Engineer: The binder covers a patch of alanine dehydrogenase where strands and a loop lie between helices, mixing charged and nonpolar side chains.
The target: MRIGVPREVKPWEARVALVPHAVAVLVHEGHEVFLEAGAGHGSGFRDEEYAAHGAHIVPDASALFRAAQLIVKVKEPVGEEWGRLRADHILFSYLHLAANRPLTEALQRIGLVAVAFETVVQDGLLPLLAPMSDIAGRLAIQIGAQLLQARSGGRGILLGGLPGTERGHVVVIGAGEAGGNAVRVAASLGARVTVFDKLRARQSAMMAVGPNVTALPAYEETVAAAVREADLLIGAVLVAGARAPHVVTRPMVRAMQRGAVIVDIAIDQGGCVETMHATDYGAPTYIEEGVVHFGVTNMPGAVPRTASQALSAVLLPYVQILATHGVDDPRLAGGVNVRGGRITHEAVAAAMMS
The starting minibinder: MSSSSSASAAALAEALRRFLRGSGDEELDEALRRLAEEARRAGRNPTDFLRLLYQLWWRGGVLDDEDEERRFFKRALSIWDRVRRR

Predicted complex (target, then binder):
Amino acid sequence: MRIGVPREVKPWEARVALVPHAVAVLVHEGHEVFLEAGAGHGSGFRDEEYAAHGAHIVPDASALFRAAQLIVKVKEPVGEEWGRLRADHILFSYLHLAANRPLTEALQRIGLVAVAFETVVQDGLLPLLAPMSDIAGRLAIQIGAQLLQARSGGRGILLGGLPGTERGHVVVIGAGEAGGNAVRVAASLGARVTVFDKLRARQSAMMAVGPNVTALPAYEETVAAAVREADLLIGAVLVAGARAPHVVTRPMVRAMQRGAVIVDIAIDQGGCVETMHATDYGAPTYIEEGVVHFGVTNMPGAVPRTASQALSAVLLPYVQILATHGVDDPRLAGGVNVRGGRITHEAVAAAMMS
Amino acid sequence: MSSSSSASAAALAEALRRFLRGSGDEELDEALRRLAEEARRAGRNPTDFLRLLYQLWWRGGVLDDEDEERRFFKRALSIWDRVRRR
Repeated sequence: MRIGVPREVKPWEARVALVPHAVAVLVHEGHEVFLEAGAGHGSGFRDEEYAAHGAHIVPDASALFRAAQLIVKVKEPVGEEWGRLRADHILFSYLHLAANRPLTEALQRIGLVAVAFETVVQDGLLPLLAPMSDIAGRLAIQIGAQLLQARSGGRGILLGGLPGTERGHVVVIGAGEAGGNAVRVAASLGARVTVFDKLRARQSAMMAVGPNVTALPAYEETVAAAVREADLLIGAVLVAGARAPHVVTRPMVRAMQRGAVIVDIAIDQGGCVETMHATDYGAPTYIEEGVVHFGVTNMPGAVPRTASQALSAVLLPYVQILATHGVDDPRLAGGVNVRGGRITHEAVAAAMMS
Repeated sequence: MSSSSSASAAALAEALRRFLRGSGDEELDEALRRLAEEARRAGRNPTDFLRLLYQLWWRGGVLDDEDEERRFFKRALSIWDRVRRR
């Protein structure tokens, strides 16, 4: 099959869907892989590296979309990309069609097959979303640790402490993919960690991370008690396809220590901390109730080399399935959102009917 | 000296077992108050208190009743807030 990896054109998108090693695997299996010149640059992968792994480097997007049968992208098509798509294309990317009526209608008019990373389900899990949540959880601790420095408005706490000093207290709300990885990083730094989740199985798993981790049931009263103590609060309550609930309320934030830090991973879904709103890297933080708030969206995009490697590793098996077995393979269950002018995913169909 | 915190935890575990069998509300509150006073004197914070209580709740034959569990922790935190050093 002819597989195309275009350069991402959405502002601030520096990731690439397939790294050179993934290209080598596909080429070895008899597929042709086309790379738009410069597609890997934002992630530190040179065109020469792709070519050495068997990619055909093409000069621009028009050449790429013409050569390819299967388009593998990170973000949804925007702008001029809509005009380059054909009915005989298979598009594989993050799409988020339920929140994007114009794109959904355009893909229906084009008549292609659109397969969404975020709706592929395997064993009740979302394998093409999990690495981005993992990165966000890990990165939230690095960001929070830096923001605790006094020059950032923080309390001046070193999370792991040292002999004769207190340890910083990290409170994590939610022990899913993002929250669980935040717990692992914070615990490995030697911080005191308290994590909340409603599921007893998740609480038990978090206790295994280390002796400095306490897992508790997530009630308003227990969350409020821990939030009052927090030096760093991580919001990590994510609900698939929905707005995050406000688990941490303004009264709880008001009770926090001055110079405490909040990093809300759920900000892409509206945030699980009531006082949180979206920010960007131009002005990443603000102080409210005496607490430093970090609400930058799309946190994995800040580490594009790592994010590209992680995404490409989980994508490769599904690209192999698409290229060899086609869109009807049961391992792609739930992935097809649009086919032949029809919406084929229930959540997308429901969103288009409102 | 440190044995008093062990005795308070044992008293709470016993009071909790009686409470779960449907009796001893006043005994439970007294056991919670003693434990909270000891923890505050030792410089412990609310999450240390909650950690110990959840361990005892788990071992005491926790009912699969979310409302009862929440009421237990709400009661305990109310007592924590009222003991000395407030």

Analyst: Binder helices 3 and 4 make most of the contacts. Every structure and outcome here is computed, with no measured affinity behind it.

Engineer: What do the binder edits D29S and N45H do?

Analyst: The variant outperforms the start in silico and becomes the working design. In the loop before helix 3, H45 rests against the target's H169, R192 and E229, giving up asparagine's hydrogen bonds to the latter two. S29 makes no lasting contact, but neither edit is isolated.

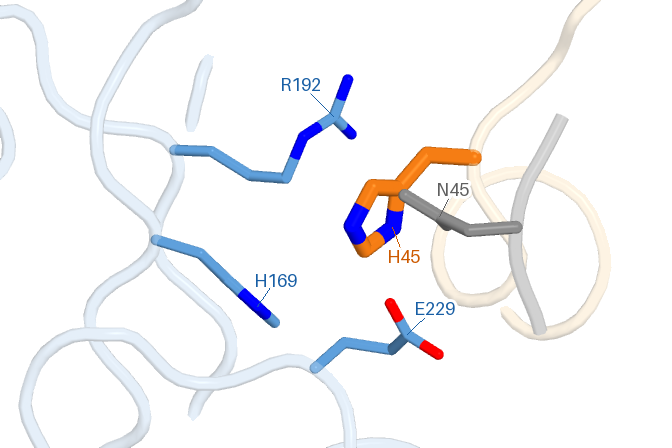
N45H beside target H169, R192 and E229, with the old side chain gray, the new one orange and target residues blue. In every panel, a dashed line is a polar contact in that particular model; a bond that most other predictions lack is treated as absent in the text.

Engineer: And H45R, L52V and R70H?

Analyst: Predicted affinity is higher, so all three carry forward. R45 forms a salt bridge with target E166 and hydrogen-bonds to H169, despite the like charge of R192 nearby. Binder T47 recovers hydrogen bonds to E229 that the previous variant lacks. On helix 4, H70 trades salt bridges with target E220 and E221 for a hydrogen bond to E221. V52 stays off the interface.

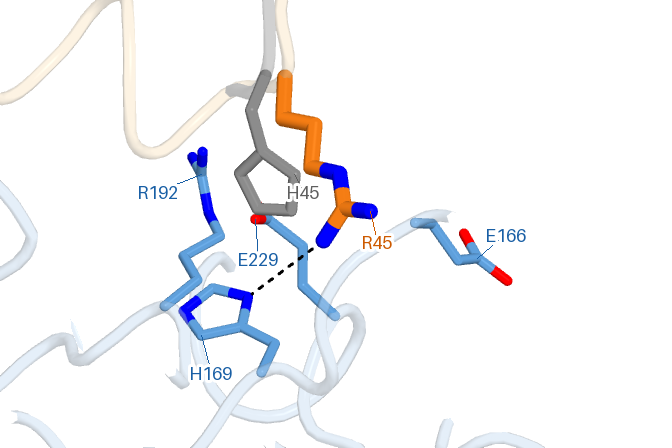
H45R with target E166, H169, R192 and E229.

Engineer: How about P46V, Y54F and D65P?

Analyst: This variant is far less likely to bind, by the model, and has no reliable placement. In the working design, Y54 hydrogen-bonds to target R200 and Q203, P46 grazes A225 and E229, and D65 has no stable contact. Moving prolines could disturb the backbone, but the cause is unresolved.

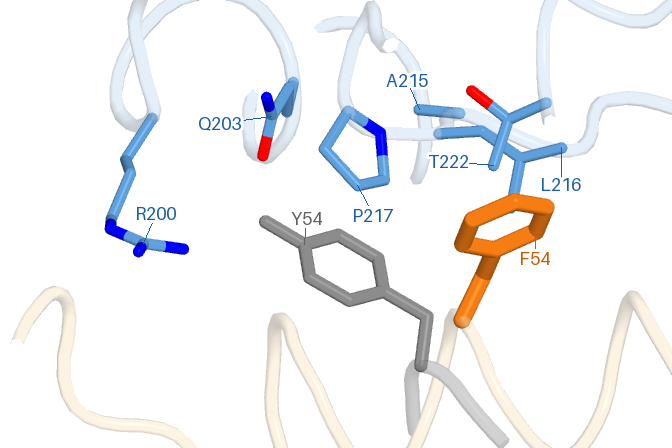
Y54F laid onto the earlier design's pose, near target R200, Q203, L216 and P217.

Engineer: What about P46G, T47S and E69P?

Analyst: They score far below the working design, leaving the binding position uncertain. Serine lacks the methyl group of T47, which nestles against target H169, A226 and E229. Proline cannot make E69's salt bridge to R200 and may distort helix 4, while glycine may loosen helix 3.

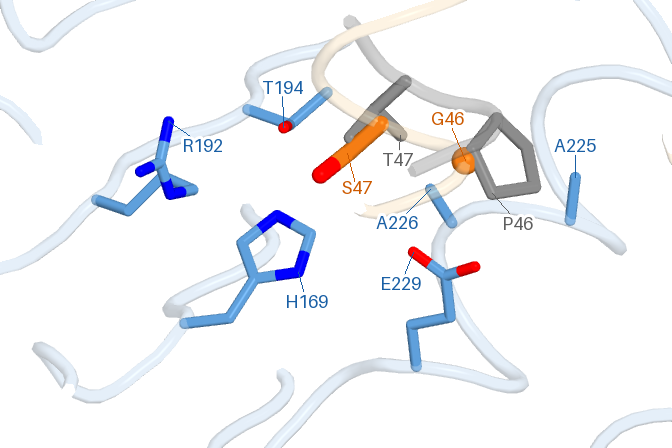
T47S and P46G near target H169, R192, A226 and E229.

Engineer: What happens with H70R and F73A?

Analyst: The pair is predicted to bind worse. R70 regains its salt bridges, but alanine only brushes target T222, where F73 lies against both P217 and T222. Binder Y54 also loses its hydrogen bonds. Removing the ring may cost more than the charge pairs return.

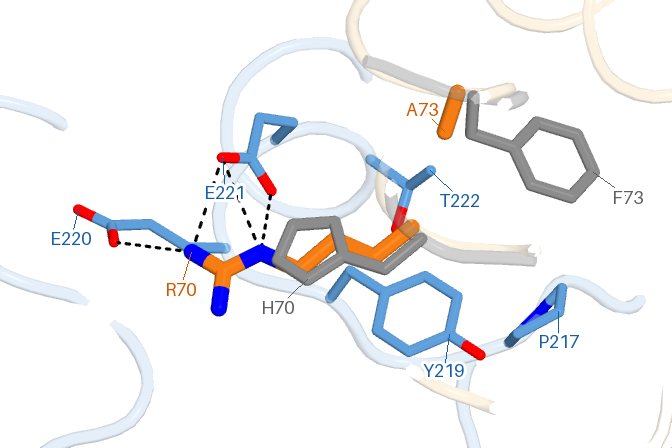
H70R and F73A with target P217, Y219, E220, E221 and T222.

Engineer: And A9L with S78R?

Analyst: Predicted affinity is about level, and the working design stays. Neither position, on helices 1 and 4, holds a target contact before or after, though binder K74 gains a salt bridge to E221.

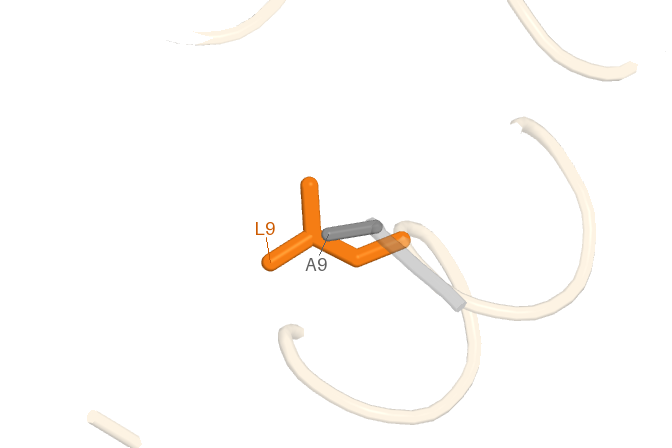
A9L, with no target residue close enough to draw.

Engineer: What do G60A and E66D do?

Analyst: They score about the same as the working design and are not kept. D66 retains the backbone hydrogen bond to target Y219 and adds a salt bridge to R200, while binder H70 fits less closely against E221. A60 stays clear of the target. An extra charge pair need not bring a predicted gain.

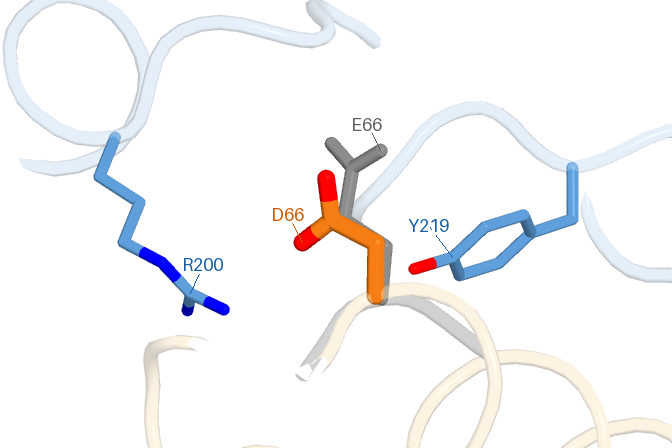
E66D with target R200 and Y219.

Engineer: How do P46M and L50F fare on helix 3?

Analyst: They underperform by a wide margin in silico. M46 reaches target A225, A226 and E229, and F50 meets L216 and T222 as leucine does. However, binder T47 loses its hydrogen bond to R192 and part of its hold on E229, suggesting that the added bulk displaces it.

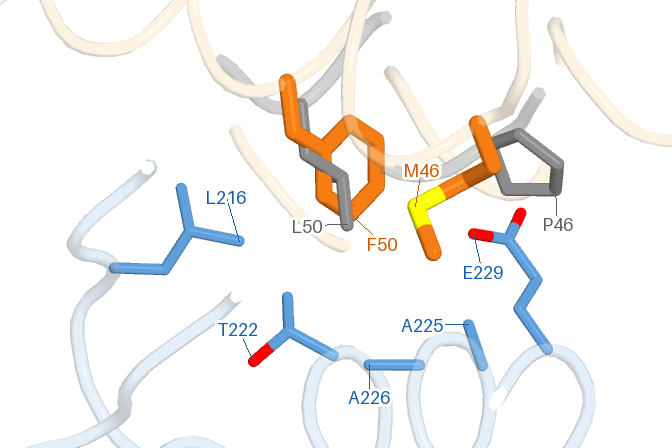
P46M and L50F with target L216, T222, A225, A226 and E229.

Engineer: What about Y54F with V62P?

Analyst: The variant is predicted to bind better and becomes the working design. Without the hydroxyl, F54 loses the hydrogen bonds to target R200 and Q203 but adds nonpolar contact with M207 and A215. Binder R51 gains a hydrogen bond to the P211 backbone, and W58 meets Q203. P62 has no target contact but might stiffen its loop, so the credit cannot be divided. Y54F alone seems unlikely to explain the earlier drop with P46V and D65P.

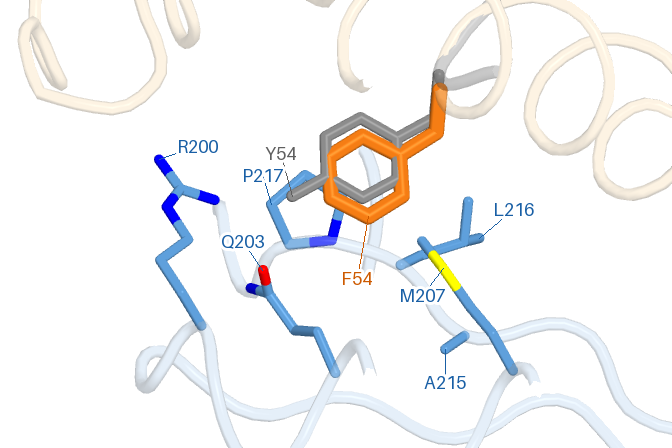
Y54F with target R200, Q203, M207, A215, L216 and P217.

Engineer: And L63Q, E69V and F73W?

Analyst: Predicted affinity is much lower, with no dependable bound arrangement. In the working design, loop residue L63 and E69 both hold target R200, and E69 hydrogen-bonds to Y219. Valine cannot supply those polar contacts, and tryptophan may crowd F73's spot beside P217 and T222.

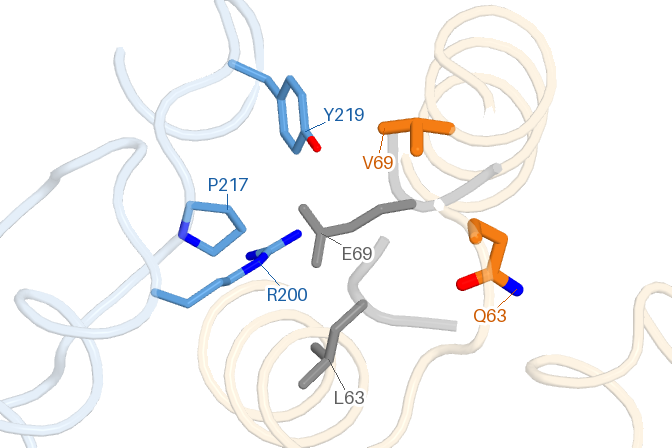
E69V and L63Q laid onto the earlier design's pose, near target R200, P217 and Y219.

Engineer: What comes of L50D, W58M and L63F?

Analyst: By the model, the variant is much less likely to bind, and its docking is uncertain. Aspartate would put a charge where L50 meets target L216 and T222, plausibly a costly burial. The other edits replace side chains that lean on R200.

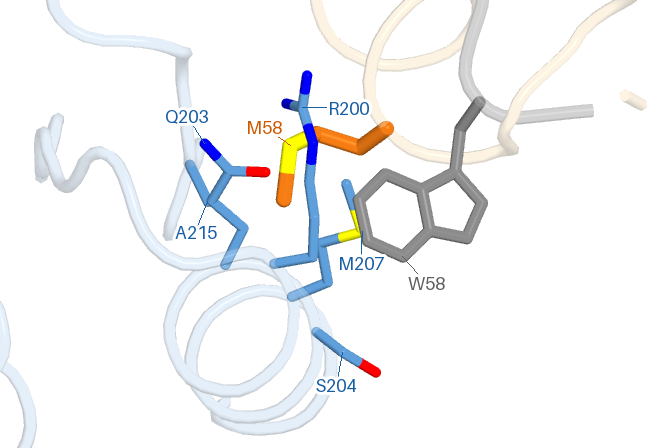
W58M laid onto the earlier design's pose, near target R200, Q203, S204 and M207.

Engineer: And W58M with H70M?

Analyst: That pair scores below the working design. W58's broad ring spans target R200, Q203, S204 and M207, whereas methionine reaches only R200. M70 keeps Y219 but loses E221. Both edits shrink the contact surface, so either could be responsible.

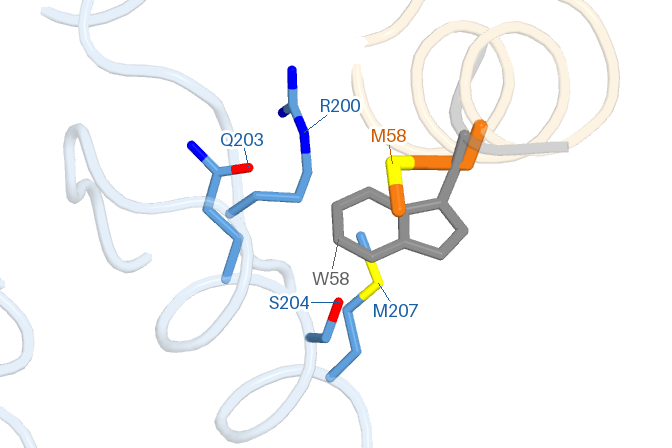
W58M with target R200, Q203, S204 and M207.

Engineer: What about R51L and E69K?

Analyst: They are predicted to bind far worse. L51 still touches target T214 but cannot make arginine's hydrogen bonds to it and to the P211 backbone. K69 loses the R200 salt bridge and the Y219 hydrogen bond, and its positive charge may repel R200. Binder F54 and W58 also lose M207.

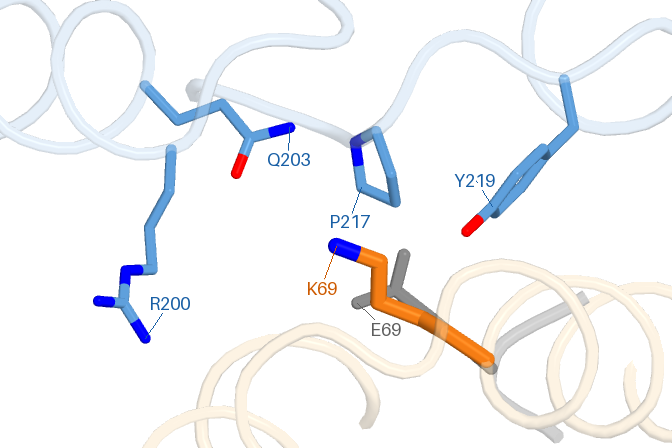
E69K with target R200, Q203, P217 and Y219.

Engineer: How do D48Q, F54W and E66L fare?

Analyst: The variant underperforms heavily in silico. Neutral Q48 loses the salt bridge to target R192. W54 gains a hydrogen bond to the A215 backbone but leaves M207, perhaps fitting poorly. L66 keeps the backbone hydrogen bond to Y219, which needs no particular side chain.

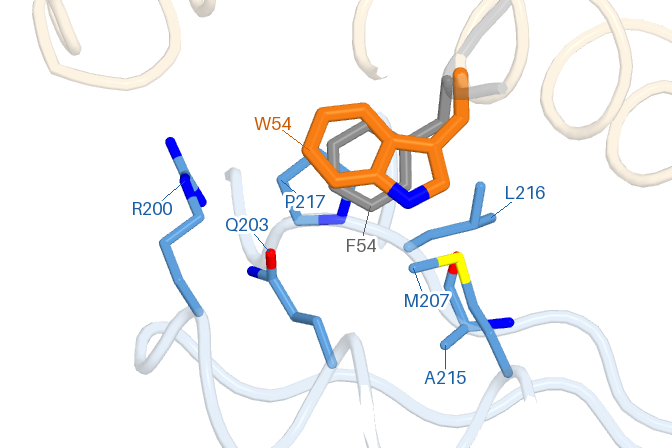
F54W with target R200, Q203, M207, A215, L216 and P217.

Engineer: Which design is best overall?

Analyst: The one carrying D29S, N45R, L52V, Y54F, V62P and R70H. It scores far above the start, with a confidently modelled interface, although R45's bridge to E166 does not persist.
Its sequence: MSSSSSASAAALAEALRRFLRGSGDEELSEALRRLAEEARRAGRRPTDFLRVLFQLWWRGGPLDDEDEEHRFFKRALSIWDRVRRR

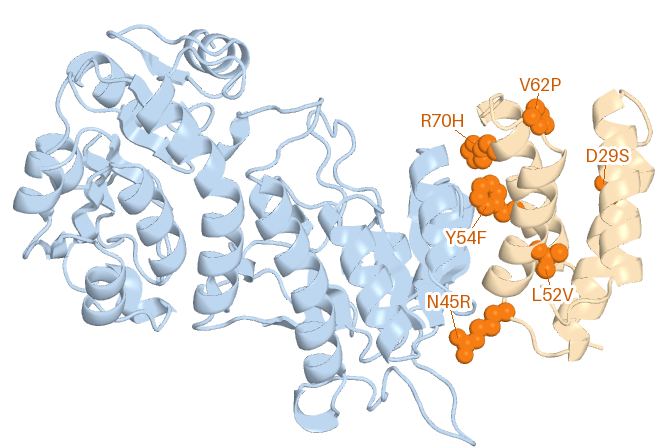
The final complex, target pale blue and binder pale orange, with side chains that differ from the start as orange spheres.

Engineer: So what does this target want from a binder?

Analyst: Reading across these combined edits, the predictions favor a nonpolar core: binder L50 against target L216 and T222, F54 against M207, A215 and L216, a broad W58 ring over Q203 to M207, and F73 on P217 and T222. Around it, they favor acidic D48 and E69 facing target R192 and R200, and hydrogen bonds from T47 to R192 and E229, R51 to P211 and T214, and H70 to E221. They argue against charge or extra bulk in the core, shrinking its rings, replacing P46, and removing or reversing those acidic charges.